# Minibinder design against a HigA family antidote protein

The starting design is a 63-residue, three-helix minibinder that sits across loops and helices of its target, a HigA family addiction module antidote protein from Bacteroidota. All structures and binding effects here are computed predictions, not laboratory measurements.

Target sequence: MANVFDKEGNEFRTPIAFHPGEFLLEEVEERGLKKTDFAKSIGMLPGNLSELFKGKRNINARIAVKLEIALGISAEYWLGLQSVYDLTIAREMEQV

Starting design: SVEEAARLLQNALSYLDSGDVKSAKKDLRKAKKIARRLGRHGIKPELAAIAKYFEKEAEEQEQ

Structure prediction before any mutation:
Amino acid sequence: MANVFDKEGNEFRTPIAFHPGEFLLEEVEERGLKKTDFAKSIGMLPGNLSELFKGKRNINARIAVKLEIALGISAEYWLGLQSVYDLTIAREMEQV
Amino acid sequence: SVEEAARLLQNALSYLDSGDVKSAKKDLRKAKKIARRLGRHGIKPELAAIAKYFEKEAEEQEQ
Repeated sequence: MANVFDKEGNEFRTPIAFHPGEFLLEEVEERGLKKTDFAKSIGMLPGNLSELFKGKRNINARIAVKLEIALGISAEYWLGLQSVYDLTIAREMEQV
Repeated sequence: SVEEAARLLQNALSYLDSGDVKSAKKDLRKAKKIARRLGRHGIKPELAAIAKYFEKEAEEQEQ
């Protein structure tokens, strides 16, 4: 199992959360895609895509499948990023 | 491989802990290149989040 560990031997967990929209924005920019064209290609209003990039809209299974079709990156990866984000937020709330 | 990407991230953590930003950035670039070769099918979401955090930390240490 591929993982990164802290000095105590526990799985490393980031101290801040990254919304999956940040990863999607990076991918879209790296491919040189126009945001409005990309929104159209995944059946999404440009405003809703903007909310996704800003972390104000979450990735659900429907969006994840559309991203897989458009980008060739699995739906499971996008849903996994959403889960990592949600868990990070929840854990931060418990530790305050 | 995913294992190699994880090893590079482990090394990058050690470099960041010692303040060796140049070495950390070199390993982070290698880890990103491996992730792209895997076609984004084999990368773990947890590792992607860790890589993004280490990139942020490396940039902060340069400032």

Target residues are labelled as such; all others are the binder's. Helix 1 lies along the target's N-terminal loop, while helix 2 pairs K32, R36 and R40 with target E26, E30 and E27. On helix 3, P45 rests against target Y77, G80 and L81, and Y53 against target F12, T14, P15, I16 and F18. Each variant is built on the reference, the best design so far, and compared with it.

1. For G39I+K56R, the model expects binding to fall sharply. G39 in helix 2 only grazes target G72, whereas isoleucine meets target I73, and neighbouring R40 loses target I73 and E27. In helix 3, R56 trades target I16 for a salt bridge with target E22. The isoleucine may displace R40, though neither substitution is tested alone.

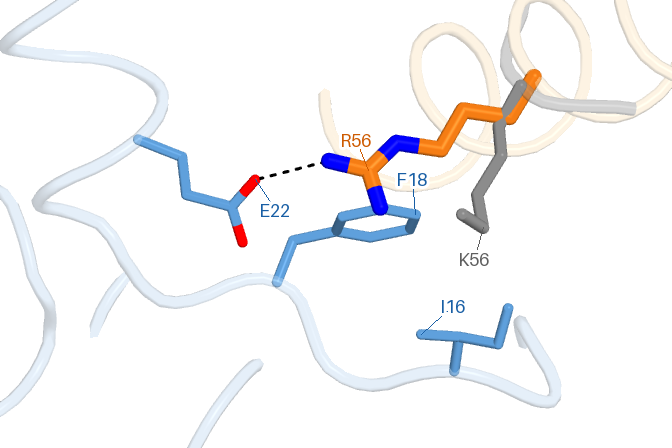
K56R with target I16, F18 and E22, showing the old side chain in gray, the new in orange and the target's residues in blue. These views use one predicted model apiece and draw its polar contacts as dashes; only those that persist from model to model count as bonds in the text.

2. The predicted outcome of I50V+Y53N is a loss of binding. In helix 3, V50 keeps target F12 but exchanges target V4 for T14. N53 hydrogen bonds to the backbone of target I16 but gives up target F12 and P15, and R40 again loses its partners. The new bond probably cannot repay the lost hydrophobic packing.

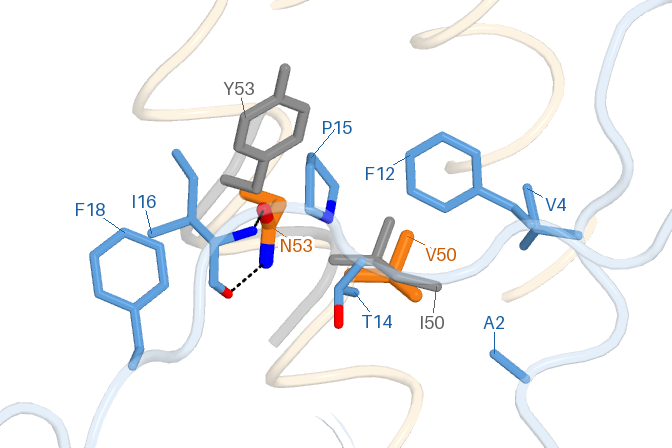
I50V+Y53N with target V4, F12, T14, P15, I16 and F18.

3. Relative to the reference, Q10V+P45M makes a far poorer predicted binder. Its placement is uncertain, so only the old contacts offer clues. Valine cannot make glutamine's side-chain hydrogen bond from helix 1 to the backbone of target F5, and methionine may fit badly where compact P45 meets the target helix.

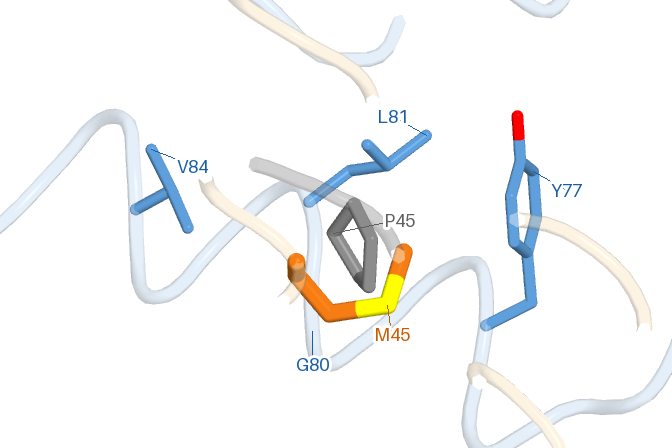
P45M with target Y77, G80, L81 and V84.

4. In summary, R36N+E46K is predicted to be a neutral change. N36 drops the salt bridge with target E30, while position 46 in helix 3 leaves target V84 to pair with target E11. The effects may cancel, or both may be small. Neither substitution is kept.

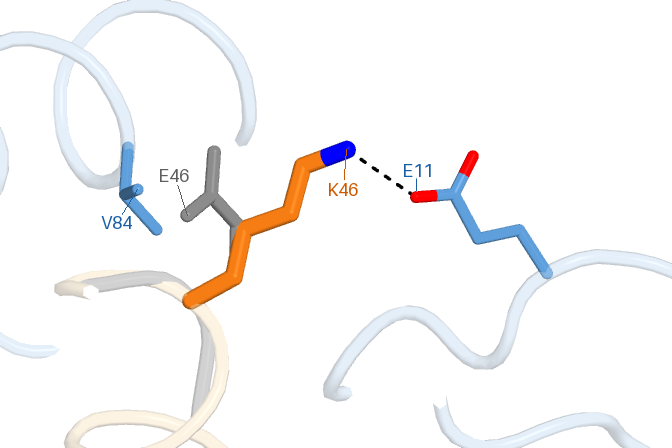
E46K with target E11 and V84.

5. The computed binding verdict on K56M+E57K is steady. M56 keeps target I16 but loses target F18, and position 57 has no lasting target contact with either charge. This end of helix 3 appears tolerant, and the reference stands.

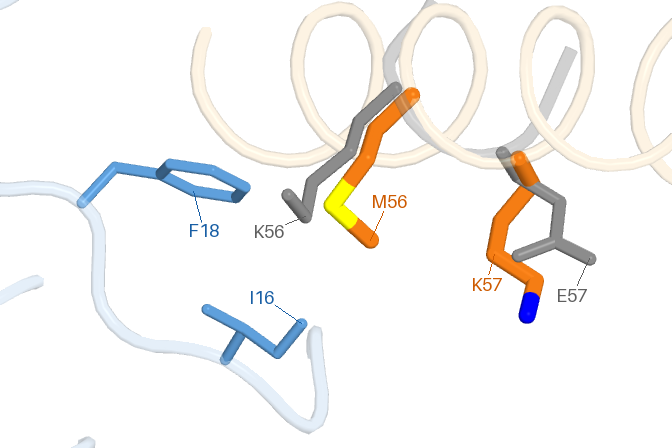
K56M+E57K with target I16 and F18.

6. Here I50Y+Y53Q greatly lowers predicted binding. No reliable bound arrangement emerges. Tyrosine may be too large for the place I50 fills against target V4 and F12, while glutamine removes the ring that Y53 lays along the target loop.

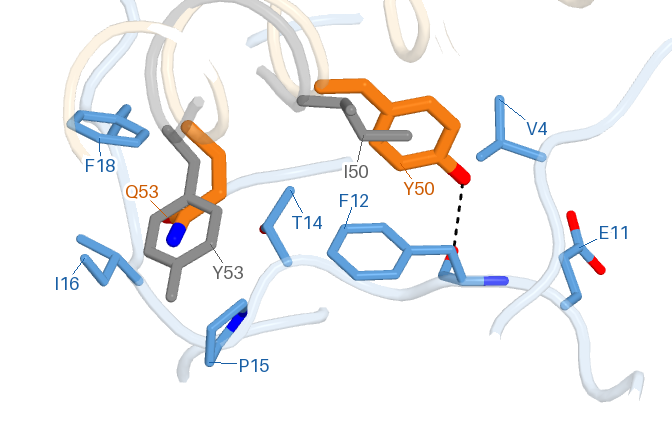
I50Y+Y53Q with target V4, F12, T14, P15, I16 and F18.

7. For G39Y+Y53I, the model expects binding to fall steeply. It cannot place this variant with confidence. A ring at 39 may crowd the area near target G72, and isoleucine, although hydrophobic, lacks the broad, flat face of Y53.

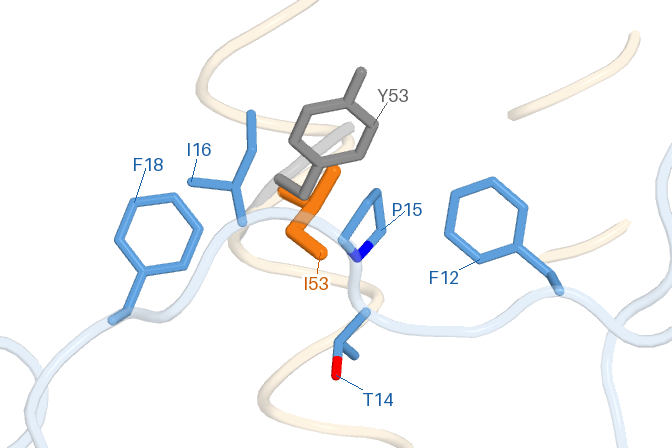
Y53I with target F12, T14, P15, I16 and F18.

8. The modelled outcome of I43L+Y53V is a large loss of binding. Loop residue 43 only brushes target Y77, before and after. V53 retains target T14, P15 and F18 but no longer reaches target F12 or I16, and R40 loses target E27 and I73. Reduced coverage at 53 is a likely, though not isolated, cause.

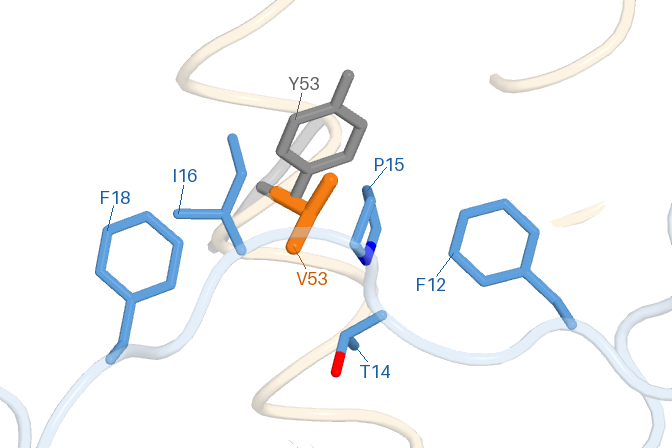
Y53V with target F12, T14, P15, I16 and F18.

9. Relative to the reference, G39A+A49V makes a better predicted binder. A39 settles against target Y77, and the backbones of A39 and G42 hydrogen bond to target S74. In helix 3, V49 packs against target F23 and V84, which alanine hardly reaches. R36 also gains a salt bridge with target E27, while E46 loosens from target V84. Small nonpolar additions seem to fill spare room, and the pair becomes the reference.

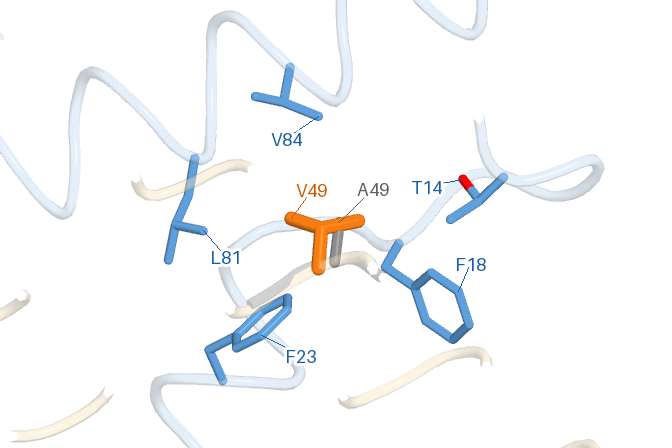
A49V with target T14, F18, F23, L81 and V84.

10. In summary, K52N+Y53Q is a major predicted setback. In the reference, K52 lies against target F18, E22 and F23 and forms a salt bridge with target E26. The variant has no dependable modelled position, but short, neutral asparagine is unlikely to do both jobs, and the ring at 53 is gone too.

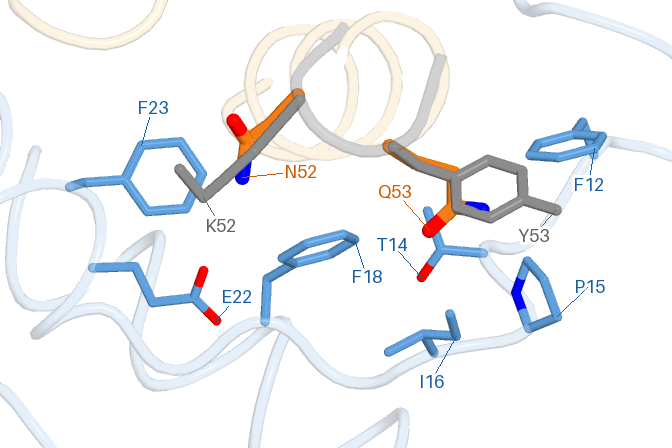
K52N+Y53Q with target F12, T14, P15, I16, F18, E22 and F23.

11. The computed binding verdict on A51L+K56M is steady. Position 51 in helix 3 makes no persistent target contact as either residue, and M56 again holds only target I16. Contacts around target M1 and A2 reshuffle without evident benefit. The reference is unchanged.

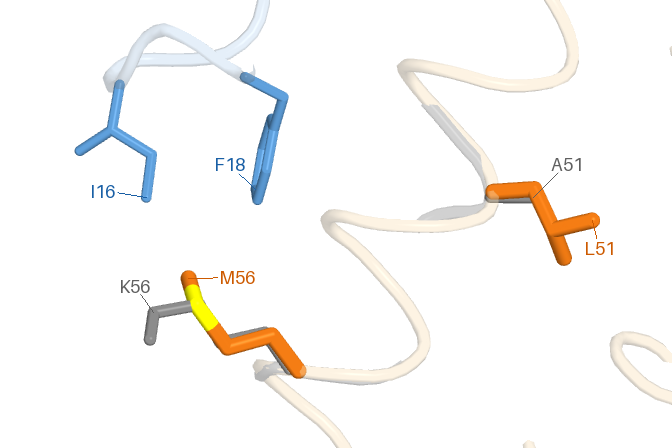
A51L+K56M with target I16 and F18.

12. Here E46R sharply lowers predicted binding. Glutamate only skims target V84, whereas arginine hydrogen bonds to target N3 and the backbones of target V4 and F12. Meanwhile K44, in the binder's loop, loses its bond to the backbone of target A2. The two basic residues may compete near the target's N-terminus, but the contacts do not explain so large a drop.

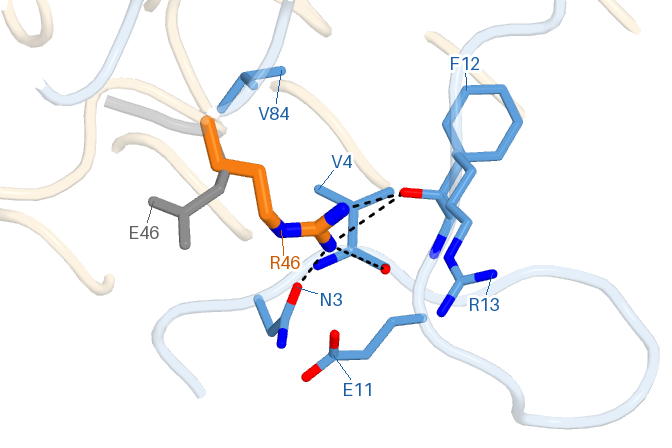
E46R with target N3, V4, E11, F12, R13 and V84.

13. For K44G+E46R, the model expects binding to rise. G44 gives up the bond to target A2 and lightly touches target Y77, while R46 bonds to target N3 and the backbone of target F12. Only K44G separates this from variant 12, so glycine helps when R46 is present, perhaps by freeing the loop or removing a nearby positive charge. Both substitutions enter the reference.

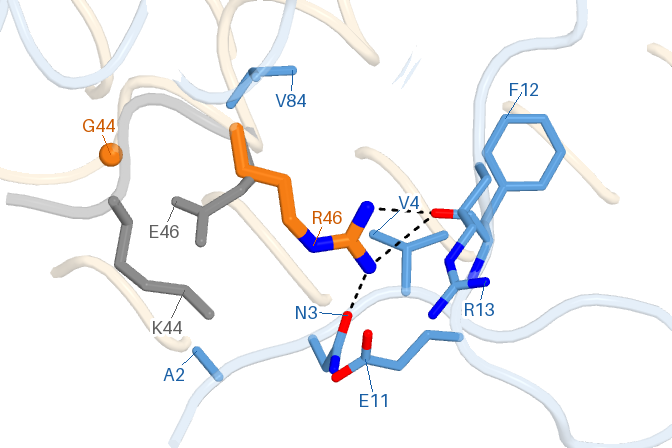
K44G+E46R with target A2, N3, V4, E11, F12 and V84.

14. The predicted outcome of R36K+V49Y is a loss of binding. K36 keeps the salt bridges with target E27 and E30 and avoids the like charge of target R31. Y49 extends beyond target F23 and V84 to target T14, A17, F18 and Y85, but A39 loses its backbone bond to target S74. The large ring may shift the binder's seating despite touching more of the target.

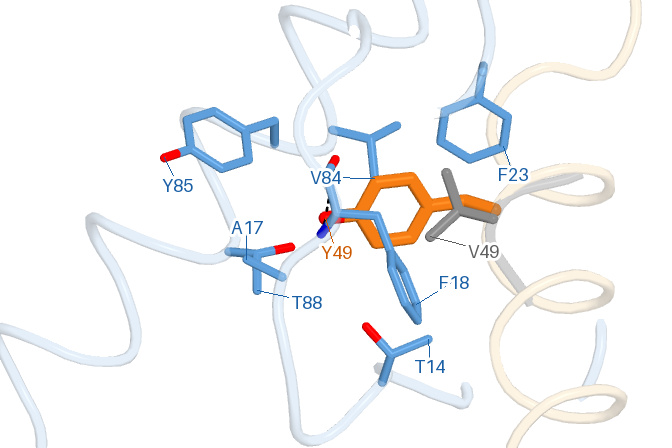
V49Y with target T14, A17, F18, F23, V84 and Y85.

15. Relative to the reference, K56M makes an equivalent predicted binder. Either side chain rests on target I16, suggesting that this contact needs no charge. Elsewhere R46 gains target E11 and Y53 loses target I16. The substitution is not carried forward.

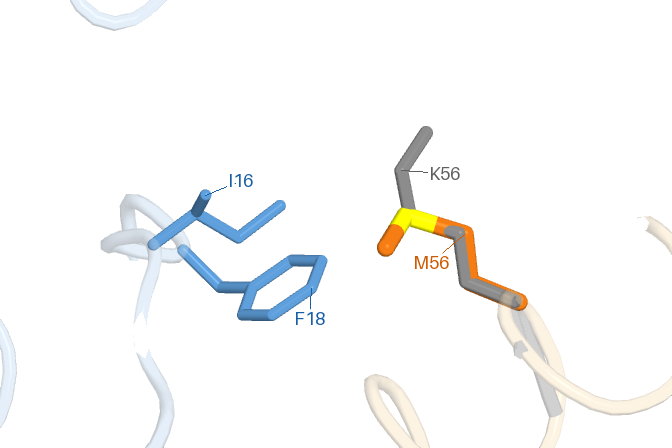
K56M with target I16 and F18.

16. In summary, R46P+K56M is predicted to be neutral. P46 replaces arginine's hydrogen bonds with packing against target V84, and M56 stays on target I16. Since K56M alone is neutral, arginine appears replaceable here, perhaps because proline is well tolerated in a helix's first turn. The reference stands.

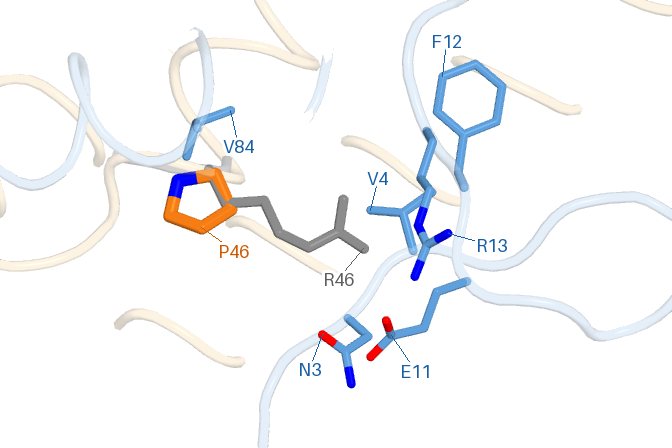
R46P with target N3, V4, E11, F12, R13 and V84.

17. The computed binding verdict on I43Q is an improvement. Both residues make only glancing contact with target Y77, although A48 now packs against that ring. Direct contacts do not explain the gain; a polar side chain without isoleucine's branching may suit the binder's loop better. This variant becomes the reference.

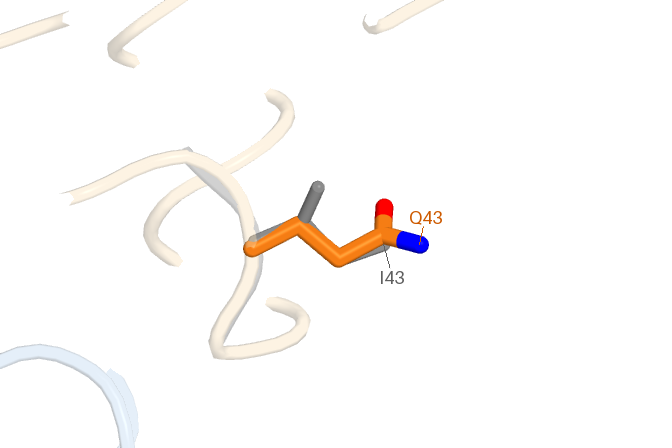
I43Q, with no target residue near enough to draw.

18. Here K32G+F54R greatly lowers predicted binding. G32 loses the salt bridge with target E26, and glycine may also destabilize helix 2. R54 still meets target F12 but puts a charge where a nonpolar ring sat, and L13 in helix 1 loses its own contact with target F12. Either substitution could be responsible.

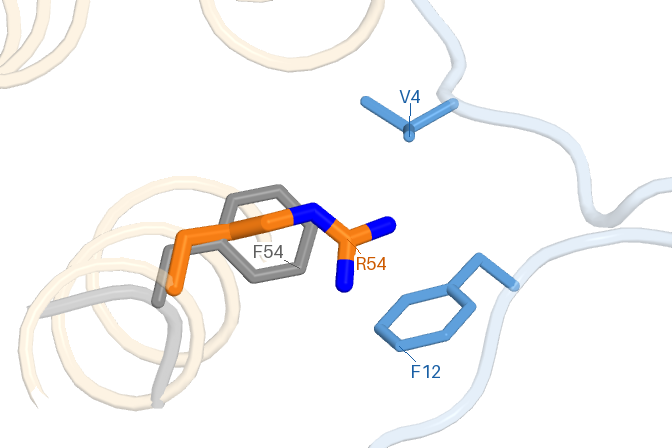
F54R with target V4 and F12.

The best design overall is variant 17, carrying G39A+I43Q+K44G+E46R+A49V. It is predicted to bind far better than the starting design, with a confidently modelled interface.

Final design: SVEEAARLLQNALSYLDSGDVKSAKKDLRKAKKIARRLARHGQGPRLAVIAKYFEKEAEEQEQ

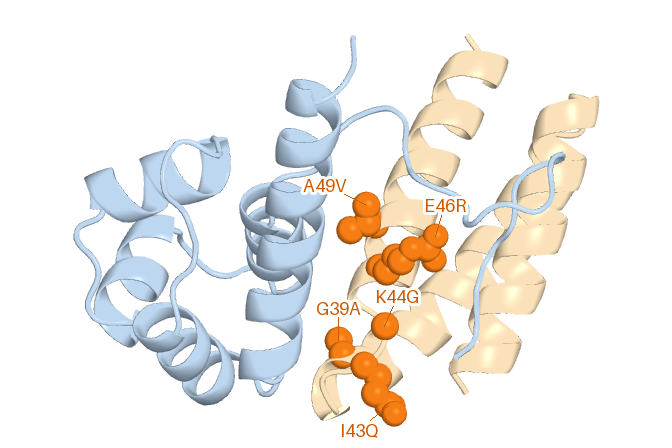
The final complex, with the target in pale blue, the binder in pale orange and side chains that differ from the start as orange spheres.

The predictions favor a binder that covers the target's N-terminal loop with hydrophobic side chains: L9, L13, I50 and F54 around target V4 and F12, and Y53 spanning target F12 to F18. Every variant that replaces Y53 fares worse, although each carries another substitution. Against the target's helices, the predictions favor compact residues, with A39, P45 and A48 on target Y77 and V49 on target F23 and V84, along with backbone hydrogen bonds to target S74. Basic residues at 32, 36 and 52 complement target E26, E27 and E30, though one variant loses R36 at no net cost.

In the binder's loop, the predictions favor glutamine at 43 and, with arginine at 46, glycine at 44. Proline also serves at 46 alongside G44, and L51, M56 and K57 appear tolerated without gain. The substitutions to avoid, mostly on the evidence of paired changes, are those that add bulk at 39, 45, 49 or 50, remove the rings at 53 or 54, remove the lysines at 32 or 52, or introduce R46 while K44 remains.